Client: My target is a cupin domain-containing protein from Saccharospirillaceae: MAEIEHMTKPIKAIKIAGETDNPFPEEFHKKMGRSVCRGLSDQFGLTGFGVNLETILPGGSSGLKHWHTESEEFVYVLSGKLVLLYGDESFELTAGDCMGFKANEGQGHRLVNRTEYVASFIVVGSRSDTDKAVYDEDDFQWVVKENGDWVGSRKNGEPY

The starting design is an antibody Fv: VH: QVQLVQSGAEVKKPGASVKVSCKASGYSFIKYGINWMRQAPGQGLEWMGWIKPSGGSTKYADKFQGRVTFTLDTSISTAYMELSRLRSDDTAVYYCARLKFFIDALAYWGQGTLVTVSS VL: DVVMTQSPLSLPVTLGQPASISCRSSQSLLYKDAYTYLHWYLQKPGQSPQLLIYKVSNRFSGVPDRFSGSGSGTDFTLKISRVEAEDVGVYYCMQDLKSPRTFGQGTKLEIK

Predicted starting complex, target first:
């Protein structure tokens, strides 16, 4: 099916179907707000890292504040204004601003749109089968079942 | 919107190989693993294994280890299952399926692919 | 491997009457996250399996409330309060905690 002589052509990122599903427990949905995620690297079969275009609606965010045990992340703001919450600090970011997050730093990061208009950014994340996102400020953790699947859980093991 | 569409029915002779495709749409293919199951005529469901697009890791049920290979083409959002050295008892409908996060169950199934192995 | 044992294997039912299907696992399906990874599927004639109940008692989207699941540990039950013609097919329980993922033998529900 995929032949070497047929290169993937450039594509406008905004034309890629956006994913709006929020897989987190419902109690987090209000805090997270609305966003649209477009998997850019997926379109080209890239597996070493992920690249997403994140479109953040007014009042929305990148998700829950987190850090990664093994993956590194990089963000670059394309449009609008976003507030980067990083550890105990906050920074206003606008188009052209960027930030990198090393693995295992123990300081969570989160981008929030506190404006009345849409913002967007590119996020790049390295991939590792054993990476874990850690959520210091939310009652949420990833655990791995004996069959290898990751599932969400409260930190005390109680169900949602 | 999530869809898994499988390739058409196949008729094979013993000793041959078969490769079944499972084309995904409506979601980010790289984010979710693909599980493979089969169902012999009049029989129950049997899990064959999974492949995770992130990192390319695979798990094969012991029964199929050495005869089955899972692969992906992420540029066309397609998973493949190849079963070699076919025997008559490999006649079955083969399914791909994907978990739904938070539900944590196989919620999305392909339509199935009948593979008939006969001499 | 976790063995999943269903009973009965054949279930003829009169329309409008209740039905009950039992599933037993050879090992506890309770995990440390406090969820129990037992699911129920219906395979209607000529179709792929479809998810009915996940994690013991949760109805999947679009599943009528006449379907209910219960149980804990190793013993589980699927109930249909009033069987309708569209409920015909084979019902499978499935454990999704341990590798390999395993299914019960199936219960064929038929209208008398």
């Amino acid at each position: 099916m995929a032949e070497i002589e047929h290169m993937t052509k450039p594509i406008k990122a905004i034309k890629i179907a956006g994913e709006t599903d929020n897989p987190f427990p419902e109690e987090f949905h209000k805090k997270m707000g609305r966003s649209v995620c477009r998997g850019l690297s997926d379109q080209f079969g890239l597996t070493g890292f992920g690249v997403n275009l994140e479109t953040i609606l007014p009042g929305g965010s990148s998700g829950l504040k987190h850090w990664h045990t093994e993956s590194e992340e990089f963000v670059y703001v394309l449009s609008g204004k976003l507030v980067l919450l990083y550890g105990d600090e906050s920074f206003e970011l606008t188009a052209g601003d960027c930030m990198g997050f090393k693995a295992n730093e123990g300081q969570g990061h989160r981008l929030v749109n506190r404006t009345e208009y849409v913002a967007s950014f590119i996020v790049v994340g390295s991939r590792s089968d054993t990476d874990k996102a850690v959520y210091d400020e939310d009652d949420f953790q990833w655990v791995v079942k004996e069959n290898g699947d990751w599932v969400g859980s409260r930190k005390n093991g109680e169900p949602y | 919107q999530v869809q898994l569409v499988q390739s058409g029915a196949e008729v094979k002779k013993p000793g041959a190989s078969v490769k079944v495709s499972c084309k995904a749409s409506g979601y980010s293919f790289i984010k979710y693993g693909i599980n493979w199951m089969r169902q012999a005529p009049g029989q129950g469901l049997e899990w064959m294994g999974w492949i995770k697009p992130s990192g390319g890791s695979t798990k094969y049920a012991d029964k199929f280890q050495g005869r089955v290979t899972f692969t992906l083409d992420t540029s066309i959002s397609t998973a493949y299952m190849e079963l070699s050295r076919l025997r008559s008892d490999d006649t079955a409908v083969y399914y791909c399926a994907r978990l739904k996060f938070f539900i944590d169950a196989l919620a999305y199934w392909g339509q199935g692919t009948l593979v008939t192995v006969s001499s | 491997d976790v063995v999943m044992t269903q009973s009965p294997l054949s279930l003829p039912v009169t329309l409008g009457q209740p039905a009950s299907i039992s599933c037993r696992s050879s090992q506890s399906l309770l995990y440390k996250d406090a969820y129990t990874y037992l699911h129920w599927y219906l395979q209607k004639p000529g179709q792929s399996p479809q998810l009915l109940i996940y994690k013991v008692s949760n109805r999947f989207s679009g599943v009528p409330d006449r379907f209910s699941g219960s149980g804990s540990g190793t013993d589980f039950t699927l109930k249909i309060s009033r069987v309708e013609a569209e409920d015909v097919g084979v019902y499978y329980c499935m454990q999704d905690l341990k590798s390999p993922r395993t299914f019960g033998q199936g219960t064929k529900l038929e209208i008398k």

How does it sit?

Consultant: It has no dependable predicted placement. All structures and binding changes here come from computation, not laboratory measurement. H: and L: mark the heavy and light chains, target residues have no prefix, and each chain is numbered sequentially.

Client: If the starting design acquires L:L97F and L:S99V in CDR-L3, which way does binding move?

Consultant: Downward, the predictions say. Both mutations add hydrophobic bulk, but neither is isolated, and there is no reliable pose to explain the drop. The start remains the reference, our best design so far.

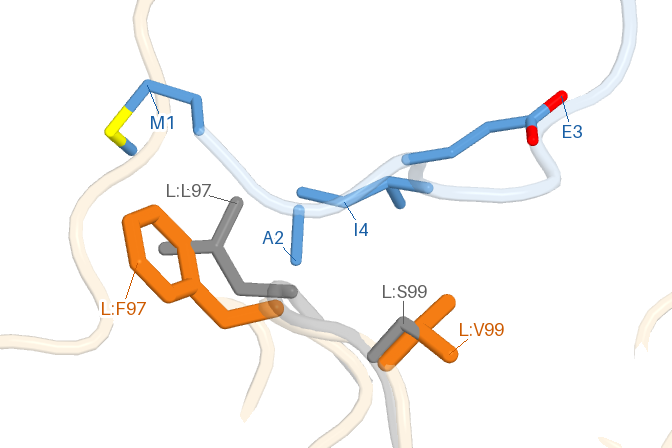
L:L97F and L:S99V are overlaid near target M1, A2, E3 and I4, with old side chains gray, new ones orange and target residues blue. Each close-up shows one of several predicted models, with close polar atoms joined by dashes; some don't hold up in repeat predictions, and the text doesn't count them.

Client: How would you classify the effect of L:Y35F in CDR-L1?

Consultant: Predicted binding decreases. The ring loses only its hydroxyl, but with both placements uncertain, I cannot name a lost partner.

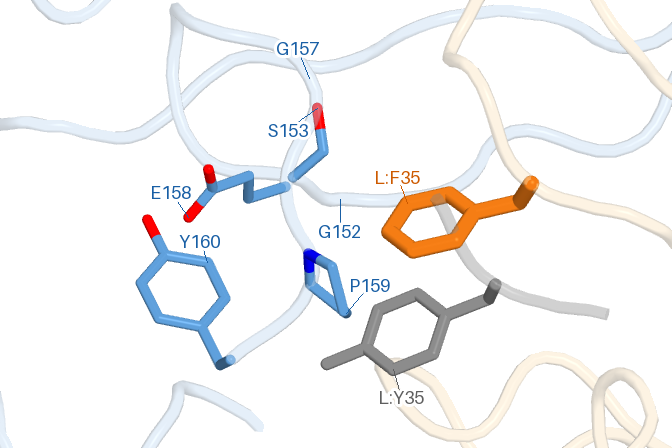
L:Y35F is shown with target S153, E158, P159 and Y160.

Client: Is binding diminished with L:L97E?

Consultant: Yes, as modelled. An acid replaces a hydrophobic side chain, and no trustworthy contacts explain the result.

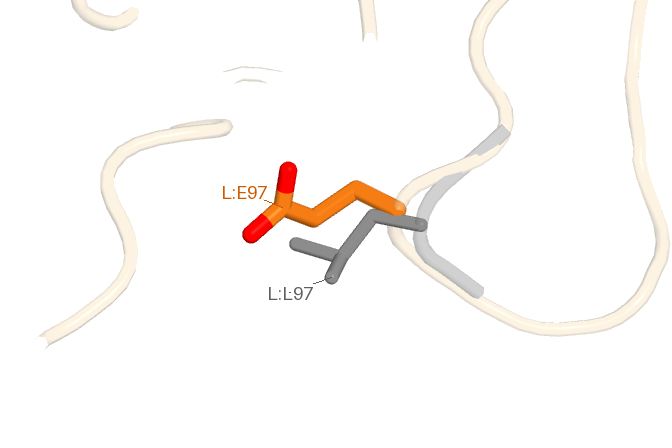
L:L97E is overlaid, with no target residue near enough to draw.

Client: Suppose the reference takes L:L97W. Where does binding go?

Consultant: It is expected to fall, with the pose still unresolved. Neither a charge nor a large ring improves on leucine here.

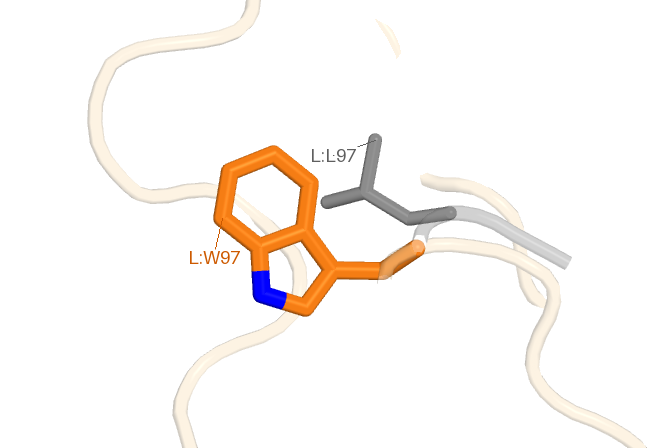
L:L97W is overlaid, with no target residue in drawing range.

Client: Is binding increased, decreased or unchanged by L:Y35A?

Consultant: Decreased, by prediction. Removing the ring leaves the placement unsettled, so the cause is unclear.

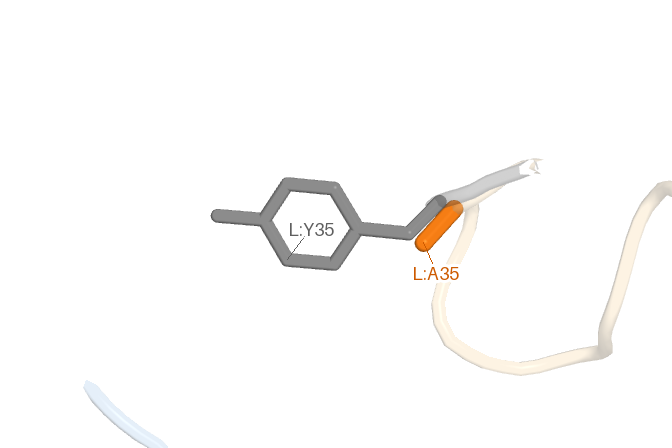
L:Y35A is overlaid without nearby target residues.

Client: Does H:F101L in CDR-H3 diminish binding?

Consultant: No, predicted binding is enhanced, and this becomes the reference. The Fv now takes a definite pose, with the leucine against P23 and W142. A smaller, branched hydrophobic side chain may fit this patch more easily than a rigid phenyl ring.

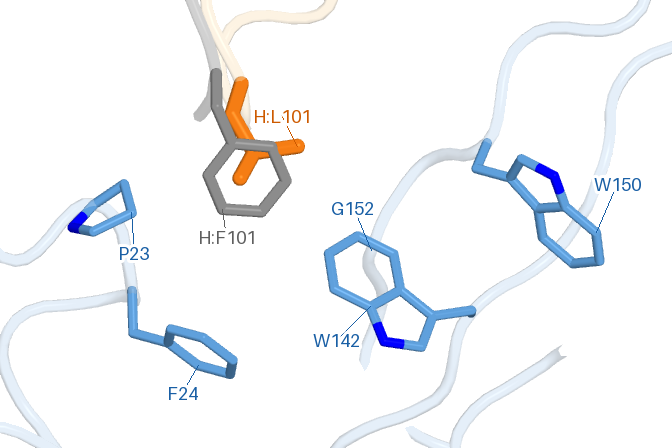
H:F101L is shown with target P23, F24, W142 and W150.

Client: Which direction would H:D104L, in the same loop, take binding?

Consultant: Sharply downward, as computed. The aspartate rests against V151, and with leucine the pose becomes uncertain. A hydrophobic neighbour might seem to invite leucine, but aspartate's shape or polarity may be needed to organize the loop.

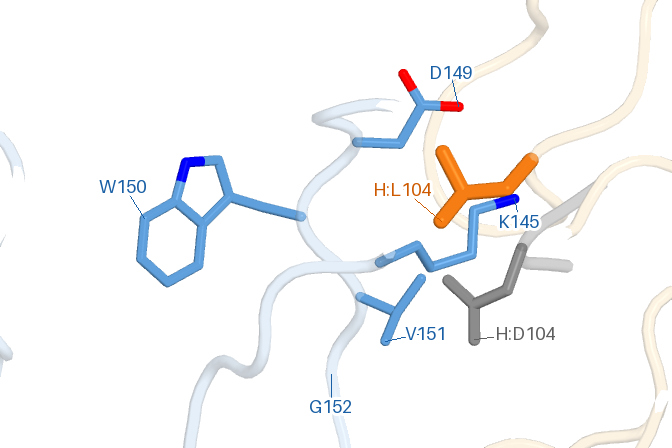
H:D104L is shown with target K145, D149 and V151.

Client: How do you classify H:F102M, also in CDR-H3?

Consultant: Predicted binding is essentially unchanged, so the reference stays. Methionine keeps phenylalanine's contacts with P23, F24, P25, F140 and G152, and adds W142. Elsewhere, L:Y35 leaves S153 and L:D96 loses its salt bridge to K145, while L:R101 escapes that lysine's like charge. These changes may cancel.

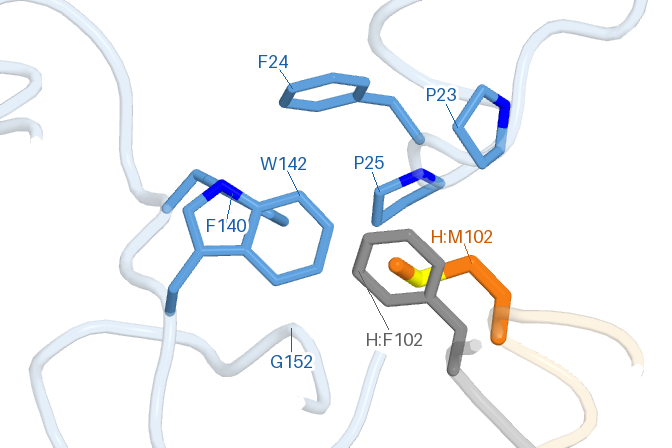
H:F102M is shown with target P23, F24, P25, F140 and W142.

Client: Is binding weaker in the L:Y35E variant?

Consultant: Yes, it is predicted to be. In this reference, tyrosine lies against S153, E158 and P159 and hydrogen bonds to the Y160 backbone. Glutamate gives no settled pose and might be repelled by E158. A need for both ring and hydroxyl would also fit the earlier phenylalanine and alanine rounds.

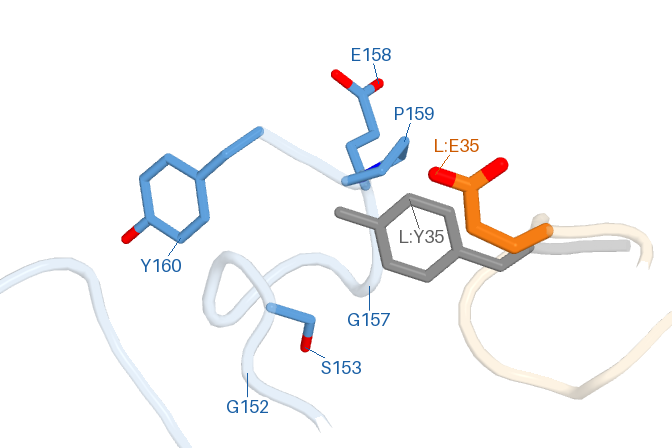
L:Y35E is shown with target S153, E158, P159 and Y160.

Client: If the reference acquires H:F102V and L:L97S, how does binding move?

Consultant: Steeply downward in the predictions, with no reliable pose left. Valine probably cannot span the P23, F24 and P25 surface as phenylalanine and methionine do. Serine removes the leucine side chain lying against K145, though it could in principle keep the backbone hydrogen bond to N147. Either mutation, or both, could be responsible.

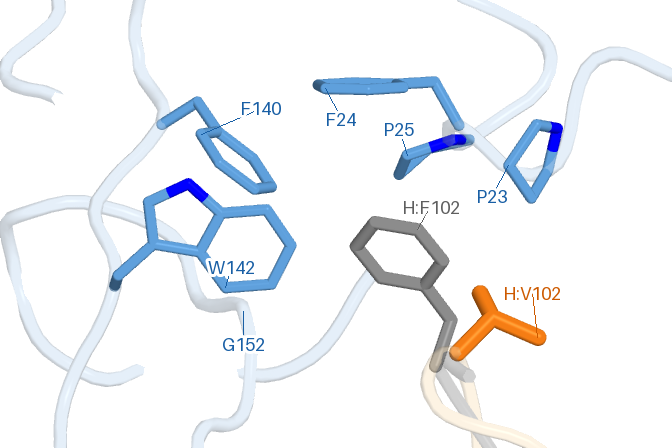
H:F102V is laid onto the earlier pose beside target P23, F24, P25 and F140.

Client: Does L:A34G in CDR-L1 increase binding, decrease it or leave it unchanged?

Consultant: It greatly increases predicted binding and joins the reference. Alanine simply touches G157, whereas glycine makes a backbone-to-backbone hydrogen bond with it. Losing the methyl plausibly lets the loop bend or approach more closely. L:K32 also gains V143, although H:L101 loses W142, H:F102 loses G152 and L:Y35 loses S153.

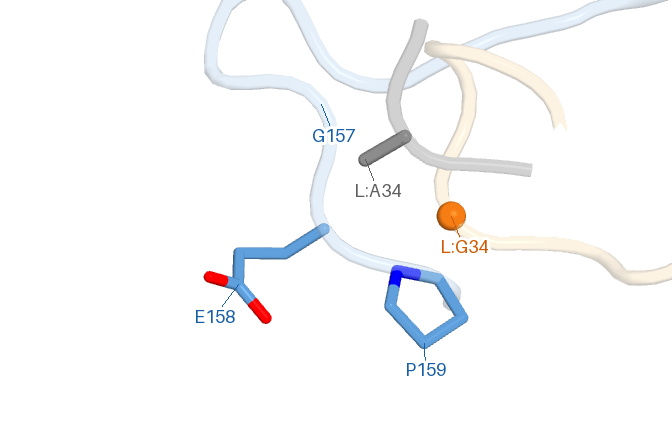
L:A34G is shown with target G157, E158 and P159.

Client: Is binding diminished by L:R101Y in CDR-L3?

Consultant: Yes, severely, as modelled. Arginine forms a salt bridge with D149, which neutral tyrosine cannot replace, and the variant has no clear placement. That charge pair probably helps anchor the loop.

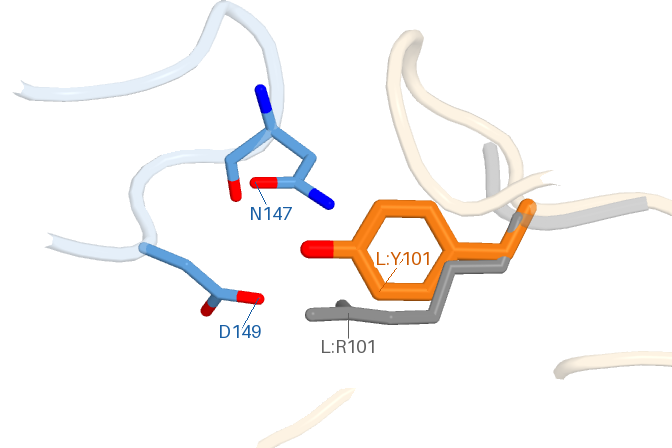
L:R101Y is laid onto the earlier pose beside target N147 and D149.

Client: Imagine adding H:Y32H in CDR-H1 and H:L101M in CDR-H3. Which way does binding go?

Consultant: Upward, by prediction, and both enter the reference. Tyrosine has no consistent target contact, while the smaller histidine touches and hydrogen bonds to E19. Methionine meets P23 just as leucine does. H:S28 gives up a hydrogen bond to D42 and settles against E19, H:S54 now bonds to D42, H:I30 reaches G39, and H:L99 leaves D149. The histidine is a tempting explanation, but this round cannot separate the mutations.

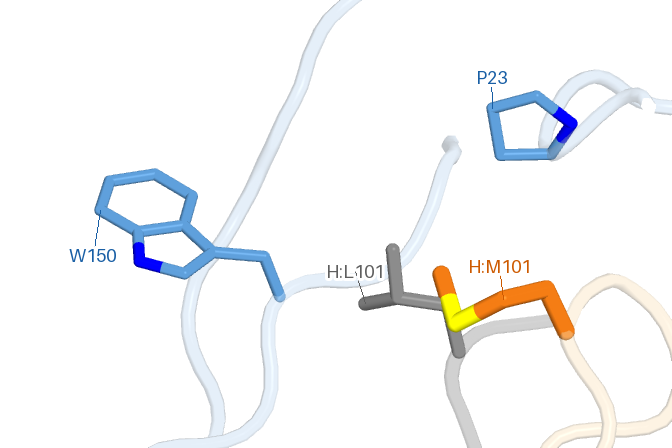
H:L101M is shown with target P23 and W150.

Client: How would you classify L:Y31K in CDR-L1?

Consultant: As a large predicted decrease. Tyrosine lies along V143, V144 and K145 and hydrogen bonds to the V144 backbone. With lysine the pose is uncertain, perhaps because it covers this strand poorly and brings positive charge beside K145.

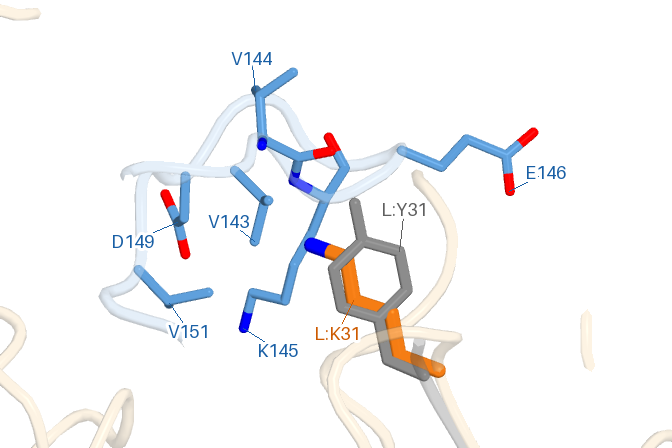
L:Y31K is laid onto the earlier pose beside target V143, V144 and K145.

Client: Does L:Y37F, in the same loop, weaken binding?

Consultant: Yes, computed binding weakens. Both rings contact K145 and V151, and the contact lost is far away, between framework residue H:T71 and E3. The hydroxyl seems to matter, but the local contacts do not show why.

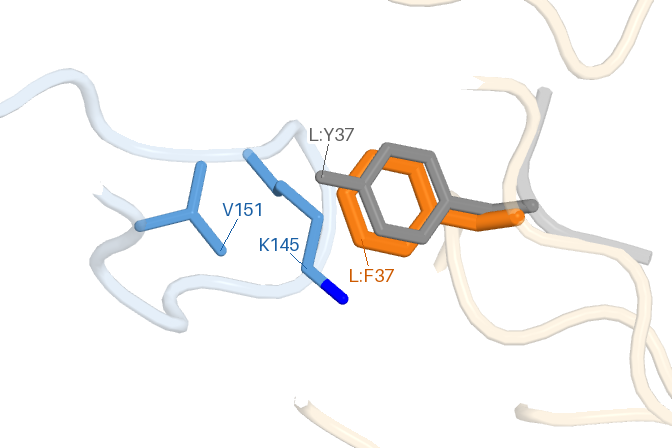
L:Y37F is shown with target K145 and V151.

Client: Where would binding move with H:Y27R in CDR-H1?

Consultant: Far downward, the predictions say. Tyrosine only grazes A17, G18 and E19, while arginine gains a hydrogen bond to T20 and a salt bridge with D21. However, the hydrogen bonds from H:H32 to E19 and H:S54 to D42 disappear, as does the H:I30 contact with G39. Reaching its new partners may pull the neighbouring residues away from theirs.

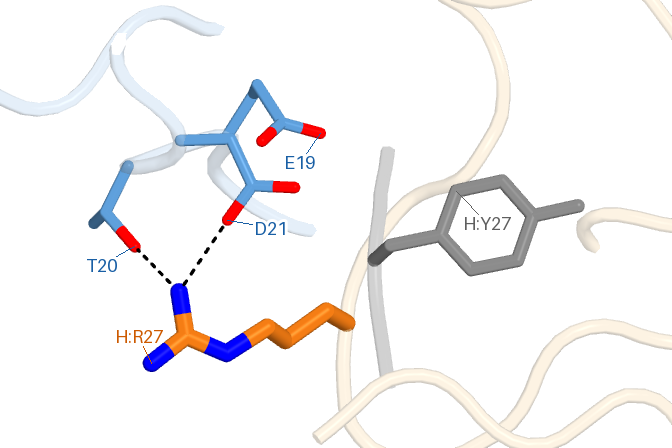
H:Y27R is shown with target E19, T20 and D21.

Client: Is binding increased, decreased or unchanged with H:S28T next door?

Consultant: Decreased, as modelled. Serine rests against E19 and bonds to it through its own backbone. Threonine keeps that bond and adds hydrogen bonds to the A17 and E19 backbone, but H:S54 loses D42 and H:T71 loses E3. The extra methyl may shift how the heavy chain sits.

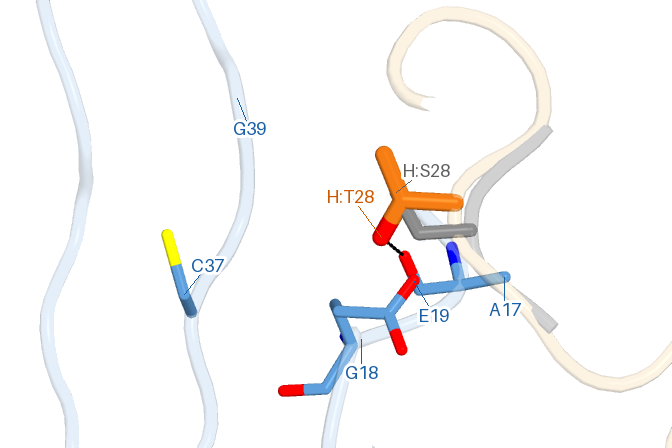
H:S28T is shown with target A17, G18 and E19.

Client: Which design is best overall?

Consultant: The one carrying H:Y32H, H:F101M and L:A34G, which is predicted to bind far better than the start, with a well-defined interface: VH: QVQLVQSGAEVKKPGASVKVSCKASGYSFIKHGINWMRQAPGQGLEWMGWIKPSGGSTKYADKFQGRVTFTLDTSISTAYMELSRLRSDDTAVYYCARLKMFIDALAYWGQGTLVTVSS VL: DVVMTQSPLSLPVTLGQPASISCRSSQSLLYKDGYTYLHWYLQKPGQSPQLLIYKVSNRFSGVPDRFSGSGSGTDFTLKISRVEAEDVGVYYCMQDLKSPRTFGQGTKLEIK

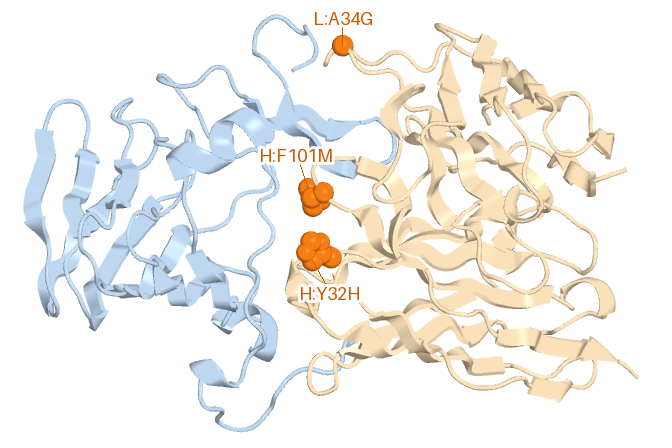
The final complex shows the target in pale blue, the binder in pale orange and side chains that differ from the start as orange spheres.

Client: What does this target want from a binder?

Consultant: In CDR-H3, the predictions favor hydrophobic side chains on the surface around P23, F24 and P25: leucine or methionine at H:101, and phenylalanine or methionine at H:102. They also favor keeping H:D104 beside V151. Around E19, they favor H:Y27 and H:S28, with H:H32 supported only alongside H:M101. H:R98 pairs with D21, and framework residues H:L72 and H:T74 bond to the target's N-terminal backbone, though no round tests these.

On the light chain, the predictions favor tyrosines at L:31 and L:37 beside K145 and at L:35 against P159, glycine at L:34 for the G157 backbone bond, leucine at L:97, and arginine at L:101 opposite D149. They disfavor replacing interface tyrosines with charged residues, stripping their hydroxyls, and gaining a local bond at the expense of the surrounding contacts.